Substitutions in a minibinder against Psittacicella HPr

The target was the phosphocarrier protein HPr from Psittacicella.

Target sequence: MTVSKDLIITAPHGIHMRPATAFAKAAKEFESKVTITAAGETVSAKSPVKIISLNLAKDTAITLTCDGADEEKALETLSALINTLE

Starting binder sequence: SLARQVDEAGAAVRSPEDRAFHGQPFDEMRELARRADAEPGAERERRLVRRLLRQLREIVREERAREAQ

Here is the predicted structure of the unmutated complex.
């Protein structure tokens, strides 16, 4: 069982090292597997380097997916978080 | 070498806040750079390491600018 949400990156400078690190740290607090998919590529959201490798510029569409015991809490928390980082 | 550049850029981070914050990205950068240095055909990995180095160096520049005020 998994849950997913489609989002648009609104960070003016995209998801670079500072926001990627903050997001990955937040994702690590959840038991669920957390992934980001962009342009057909899926990576673990618990690795800042892998997030940065997706090159998530402003206005990029992503799918955030959570799969685990706390998947709904993870999706709710992380989807709200990603648009507040910079 | 890219691995050496990653070590030098990471060592230039002075702020305790930035050091604590960037521990995981730095470790991952170092490993990626080692692979990129070792593999002649690792052009995508080298591009990623260079992008990461630019971002890390920008963090250092911002830190220095705040210190110089």
């Amino acid at each position: 069982m998994t849950v997913s949400k489609d989002l648009i990156i609104t960070a003016p400078h995209g998801i670079h090292m500072r926001p990627a690190t903050a997001f990955a740290k937040a994702a690590k607090e959840f038991e669920s597997k957390v992934t980001i998919t962009a342009a057909g590529e899926t990576v673990s959201a618990k690795s800042p380097v892998k997030i940065i490798s997706l090159n998530l510029a402003k206005d990029t569409a992503i799918t955030l997916t959570c799969d685990g015991a706390d998947e709904e809490k993870a999706l709710e928390t992380l989807s709200a978080l990603i648009n507040t980082l910079e | 070498s890219l691995a050496r550049q990653v070590d030098e850029a990471g060592a230039a981070v002075r702020s305790p806040e930035d050091r604590a914050f960037h521990g995981q990205p730095f470790d991952e950068m170092r490993e990626l750079a080692r692979r990129a240095d070792a593999e002649p055909g690792a052009e995508r990995e080298r591009r990623l390491v260079r992008r990461l180095l630019r971002q890390l160096r920008e963090i250092v520049r911002e830190e220095r600018a705040r210190e110089a005020q």

All structures and binding outcomes here were computed predictions, and none came from an assay.

Variant 1. The substitution p.Ala9Val replaced a residue in the binder's first helix that had no steady target contact. By the model, the variant was far more likely to bind than the starting design, and it became the running best. Val9 made no steady contact either, but binder Phe21 moved from target Thr21 to Val49, binder Glu28 formed a salt bridge with target Lys50, and binder Arg51 packed against target Ile52. The effect was presumably indirect.

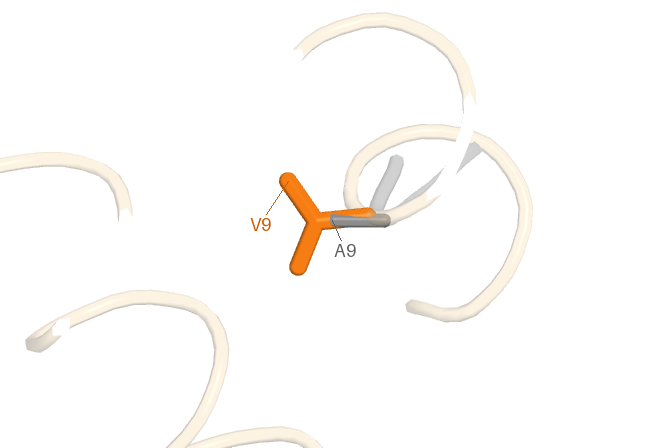
The p.Ala9Val site, with the old side chain gray and the new one orange; target residues, blue in close-ups, are too distant to appear. Throughout, dashed lines are the polar contacts of just the one model drawn; the discussion ignores those that don't recur across predictions.

Variant 2. In the third helix, p.Ile59Tyr and p.Arg66Trp were combined. Ile59 had packed against target Met17 and Arg18, and Arg66 had sat near the like-charged Arg18. The model rated the pair far less likely to bind than the running best. It could not place the binder confidently. Bulky rings may have crowded the site, but their effects could not be separated.

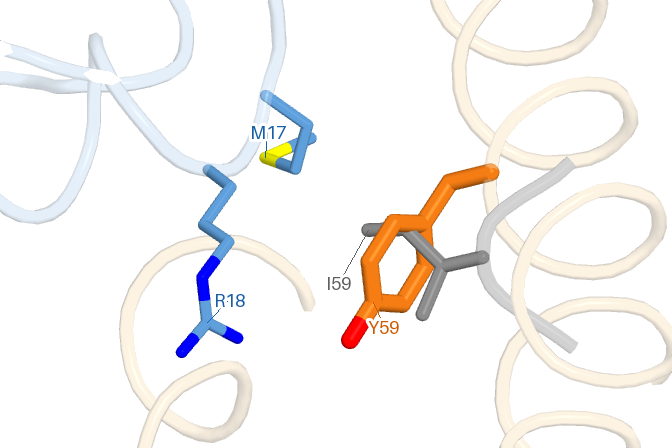
The p.Ile59Tyr substitution beside target Met17 and Arg18.

Variant 3. With p.Glu28Asp, the second helix had a shorter acid where glutamate had hydrogen-bonded to target Ser47, packed on Val49 and paired with Lys50. Binding became far less likely, by the model. Asp28 only grazed target Ser47 and Val49, suggesting that the charge was of little use without glutamate's reach.

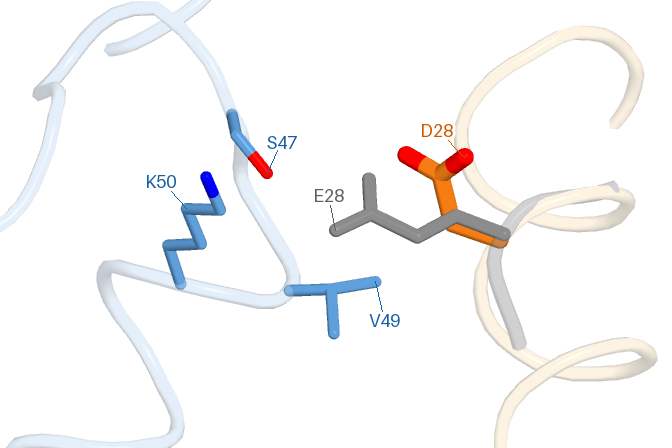
The p.Glu28Asp substitution with target Ser47, Val49 and Lys50.

Variant 4. Here p.Glu28Leu accompanied p.Arg51Lys. Glu28 had engaged target Ser47, Val49 and Lys50, while Arg51 had hydrogen-bonded to the backbone of target Ile52 and packed on Ile52 and Asn55. This variant was predicted to be far less likely to bind. No reliable pose emerged. Leucine lacks a carboxylate and lysine offers fewer hydrogen-bond donors than arginine, so either could have contributed.

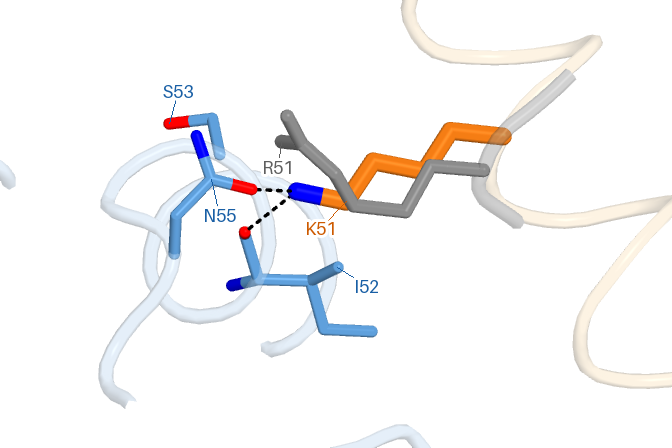
The p.Arg51Lys substitution near target Ile52, Ser53 and Asn55.

Variant 5. The substitution p.Asp18Gly removed a second-helix acid that had formed a salt bridge with target Arg18. The model judged binding less likely. Gly18 had no steady target contact, and the lost charge pair was the probable cause, though glycine can also loosen a helix.

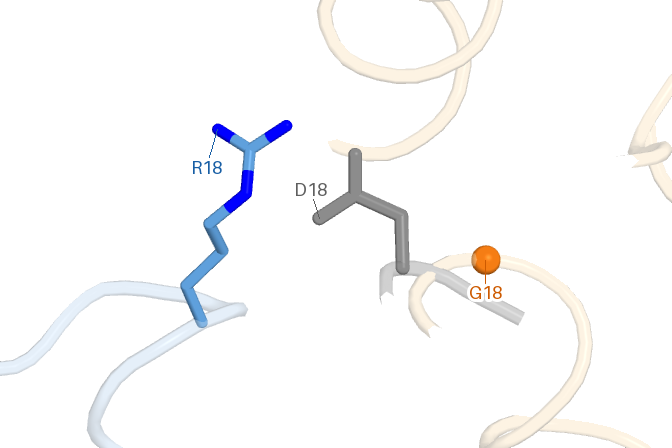
The p.Asp18Gly substitution opposite target Arg18.

Variant 6. Target Arg18 also had a salt bridge with the third-helix residue replaced in p.Glu62Ser. The result was less likely to bind, by the model. Ser62 did not hold any target contact, and binder Arg51 stopped packing on target Ile52. A short, neutral side chain apparently could not stand in for the acid.

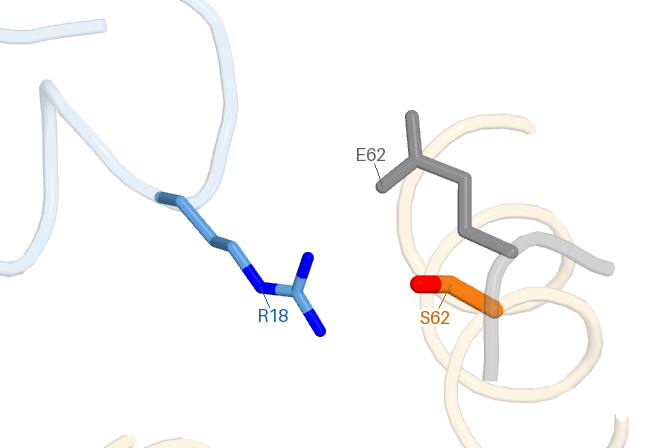
The p.Glu62Ser substitution opposite target Arg18.

Variant 7. Both p.Leu48Ser and p.Gln55His lay in the third helix. Leu48 had rested on target Ile52 and Ser53; Gln55 had packed on target His16 and Met17 and hydrogen-bonded to the Met17 backbone. Together they made binding far less likely in the model. The pose was uncertain, perhaps through lost nonpolar packing, a disrupted hydrogen bond, or both.

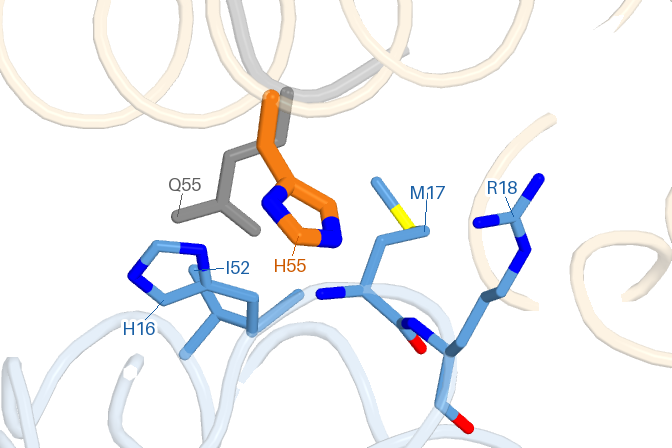
The p.Gln55His substitution, laid onto the earlier design's pose, with target His16, Met17, Arg18 and Ile52.

Variant 8. On its own, p.Glu28Val replaced the glutamate that met target Ser47, Val49 and Lys50. By the model, it was far less likely to bind than the running best. No convincing pose was found. Like aspartate, valine probably fell short of these partners, and it had no polar tip to offer them.

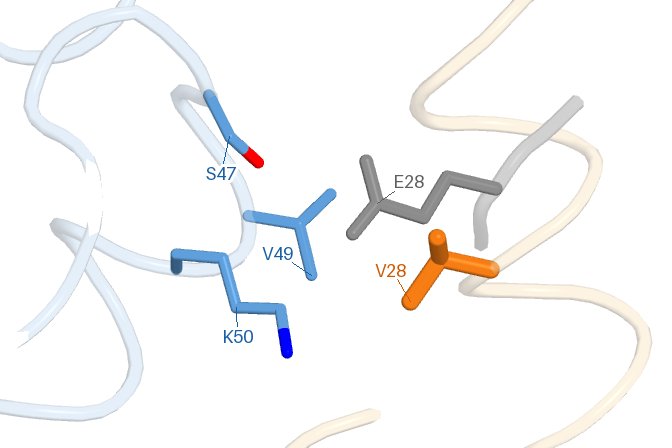
The p.Glu28Val substitution with target Ser47, Val49 and Lys50.

Variant 9. The substitution p.Ile59Leu moved the branch point of a side chain lying against target Met17 and Arg18. The model found binding far less likely. Leu59 kept both contacts, but the gains of variant 1 at target Val49, Lys50 and Ile52 disappeared. Side-chain shape may have influenced how the binder sat, although the local contacts did not explain the drop.

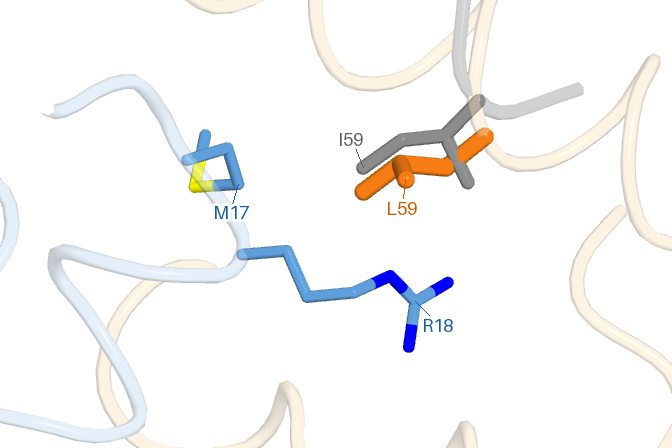
The p.Ile59Leu substitution beside target Met17 and Arg18.

Variant 10. In p.Phe21Gly, the second helix gave up a ring that had packed on target Met17, Pro48 and Val49. The variant came out far less likely to bind, by the model. Gly21 made no steady contact, and the binder also lost its salt bridge to target Lys50 and Arg51's packing on target Ile52. The ring probably anchored the helix on this nonpolar surface.

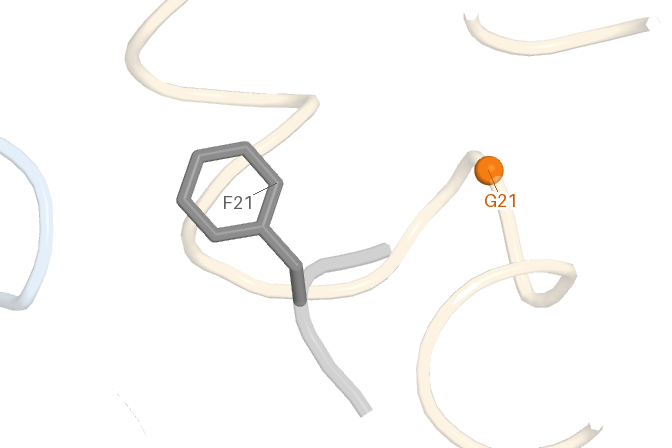
The p.Phe21Gly site, with the old binder laid onto the new pose and no target residue near enough to draw.

Variant 11. The first-helix glutamine replaced in p.Gln5Arg had no steady contact with the target. Binding was predicted to be less likely. Arg5 also stayed clear, while binder Phe21 left target Met17, Pro48 and Val49 for Thr21 and Ala22, and binder Gln24 hydrogen-bonded to the target Lys46 backbone. These shifts gave no clear explanation.

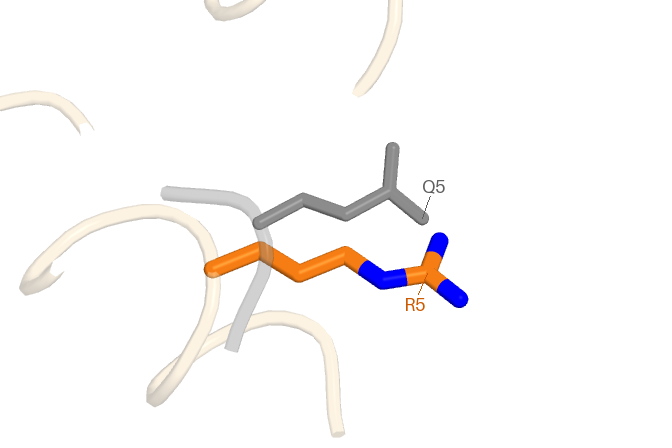
The p.Gln5Arg site, with no target residue near enough to draw.

Variant 12. The substitution p.His22Phe changed a second-helix residue that had touched target Met17 in the starting design but had no steady contact in the running best. By the model, it was far more likely to bind, and it became the running best. Phe22 packed on target Met17, Arg18 and Thr21, while binder Phe21 shifted to target Arg18, Thr21 and Ala22. A larger, less polar ring probably covered methionine and the arginine's hydrocarbon stem better.

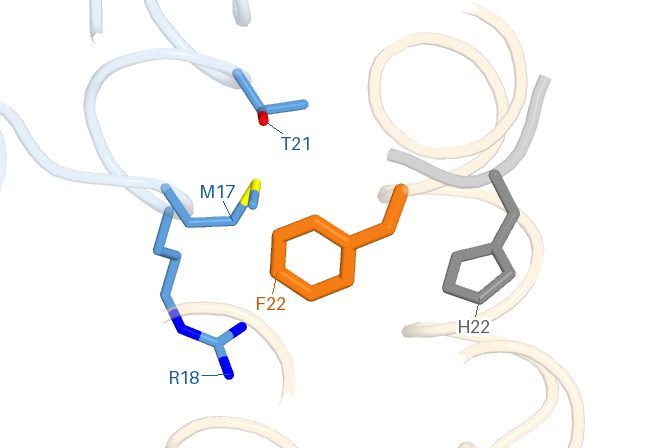
The p.His22Phe substitution with target Met17, Arg18 and Thr21.

Variant 13. Next came p.Glu28Pro, where glutamate now packed on target Ser47 and Val49 and hydrogen-bonded to Ser47 and the Val49 backbone. The model made this variant far less likely to bind. It yielded no dependable pose. Proline may have distorted the helix, but like the other replacements here, it also lacked a long side chain with a polar tip.

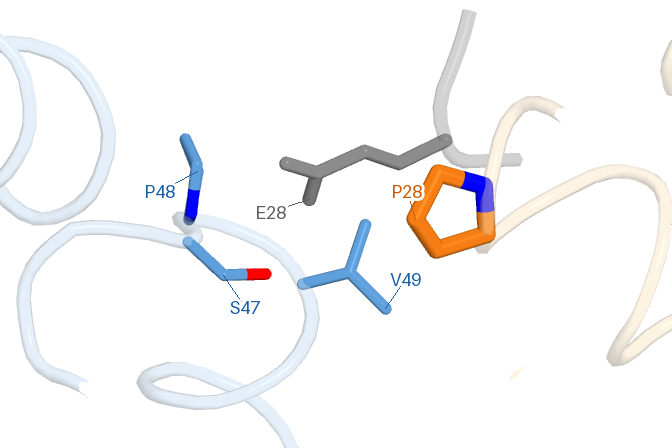
The p.Glu28Pro substitution with target Ser47, Pro48 and Val49.

Variant 14. The neighboring substitutions p.Gly10Ile and p.Ala11Gly altered first-helix residues without steady target contacts. The pair was more likely to bind, by the model, and both were carried forward in the running best. Neither new residue engaged the target; binder Arg51 gained packing on target Asn55, and binder Pro25 left target Met17. The benefit was presumably indirect and could not be assigned to either alone.

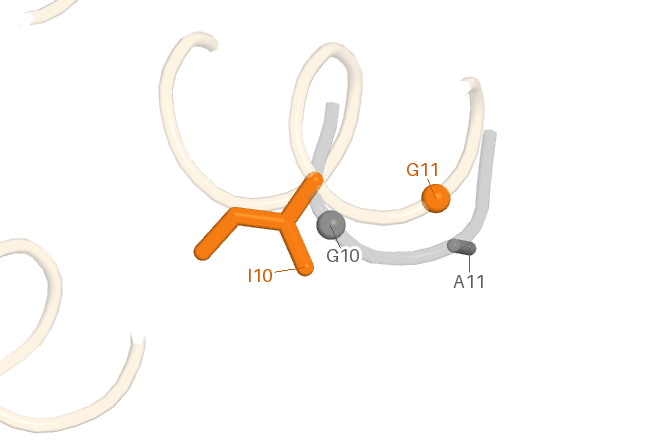
The p.Gly10Ile and p.Ala11Gly sites, with no target residue near enough to draw.

Variant 15. In the third helix, p.Leu56Ala trimmed a side chain packed on target Met17. The model rated it about as likely to bind, so the running best stood. Ala56 still touched target Met17, and binder Pro25 and Phe26 joined it there, perhaps compensating for the lost bulk. Binder Glu62 regained its salt bridge with target Arg18, while binder Phe21 lost a backbone hydrogen bond to target Lys25.

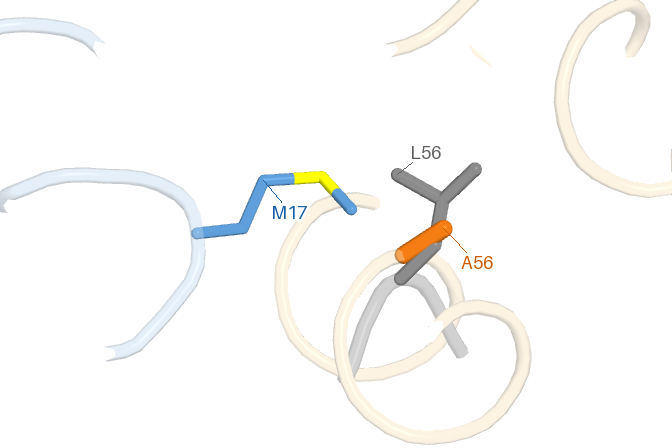
The p.Leu56Ala substitution beside target Met17.

Variant 16. This time p.Leu56Ala was paired with p.Leu48Ile, at leucines that had touched target Met17 and Ser53, respectively. The predicted likelihood of binding hardly changed, and neither was kept. Both new residues retained those contacts. Binder Phe26 reached target Met17 as binder Leu52 and Ile59 left it, and binder Glu58 hydrogen-bonded to target His16. Gains and losses may have balanced.

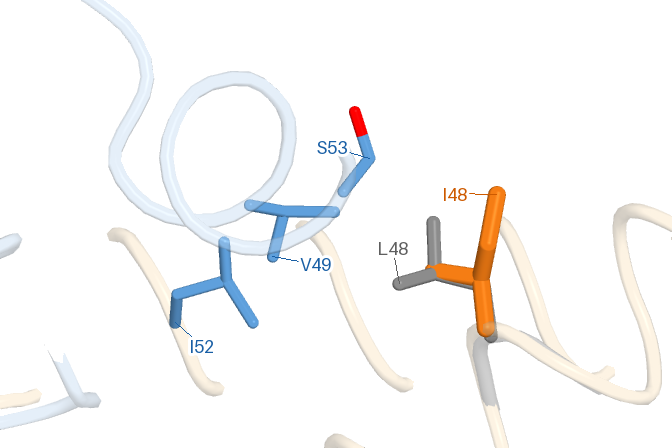
The p.Leu48Ile substitution near target Val49, Ile52 and Ser53.

Variant 17. The substitutions p.Ala20Thr and p.Leu52Val came together. Ala20 had only brushed target Lys25, whereas Leu52 had packed on target Met17, Val49 and Ile52. By the model, binding was about equally likely, and the running best remained. Thr20 stayed marginal, and Val52 kept target Met17 and Ile52. Binder Leu48 took up the contact with target Val49, possibly making up for the shorter side chain.

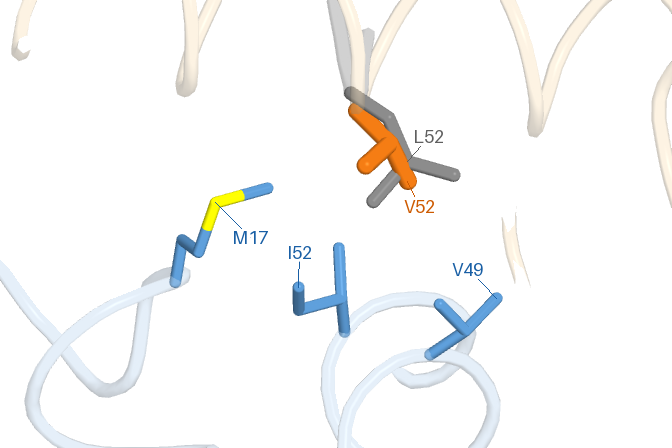
The p.Leu52Val substitution with target Met17, Val49 and Ile52.

Variant 18. With p.Phe22Ile, a branched side chain replaced the ring lying on target Met17, Arg18 and Thr21. The variant was far less likely to bind, by the model. Ile22 scarcely reached target Met17, and binder Leu52 lost its contact there. Taken with the histidine result, this suggested that the site needed both a broad ring and nonpolar character.

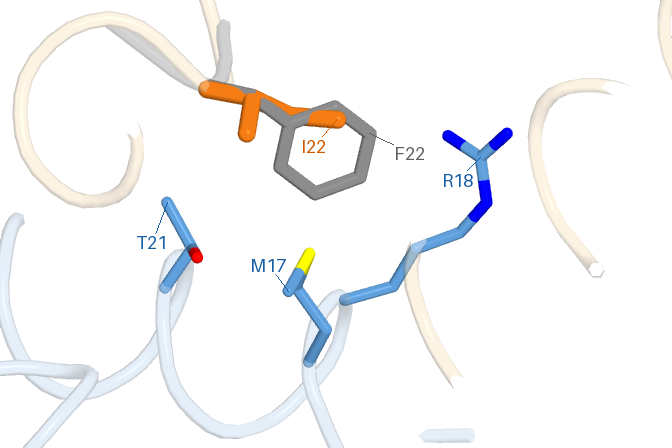
The p.Phe22Ile substitution with target Met17, Arg18 and Thr21.

The best design overall was variant 14, carrying p.Ala9Val, p.Gly10Ile, p.Ala11Gly and p.His22Phe. It had a confidently modelled interface and was predicted to be far more likely to bind than the starting design.

Final binder sequence: SLARQVDEVIGAVRSPEDRAFFGQPFDEMRELARRADAEPGAERERRLVRRLLRQLREIVREERAREAQ

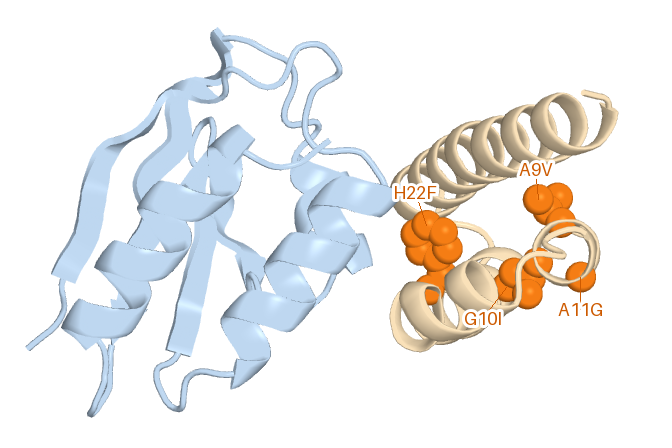
The final complex, with the target pale blue, the binder pale orange and side chains that differ from the start as orange spheres.

The predictions favored nonpolar cover over target Met17, Thr21 and the stem of Arg18, with phenylalanines at binder positions 21 and 22 and isoleucine at 59. They favored glutamate at binder position 28, reaching target Ser47 and Val49, over every replacement tried. Acids at binder positions 18 and 62, facing target Arg18, were also preferred, although only Asp18 kept its salt bridge in the final model. Binder Gln24, Arg51 and Gln55 hydrogen-bonded to the target backbone, but none was tested alone. Binder positions 48, 52 and 56 tolerated the similar or smaller nonpolar residues tried, and the first helix mattered without steadily touching the target. By the model, the changes to avoid were removing either ring, shortening Glu28, reshaping Ile59 and stripping the acids around target Arg18.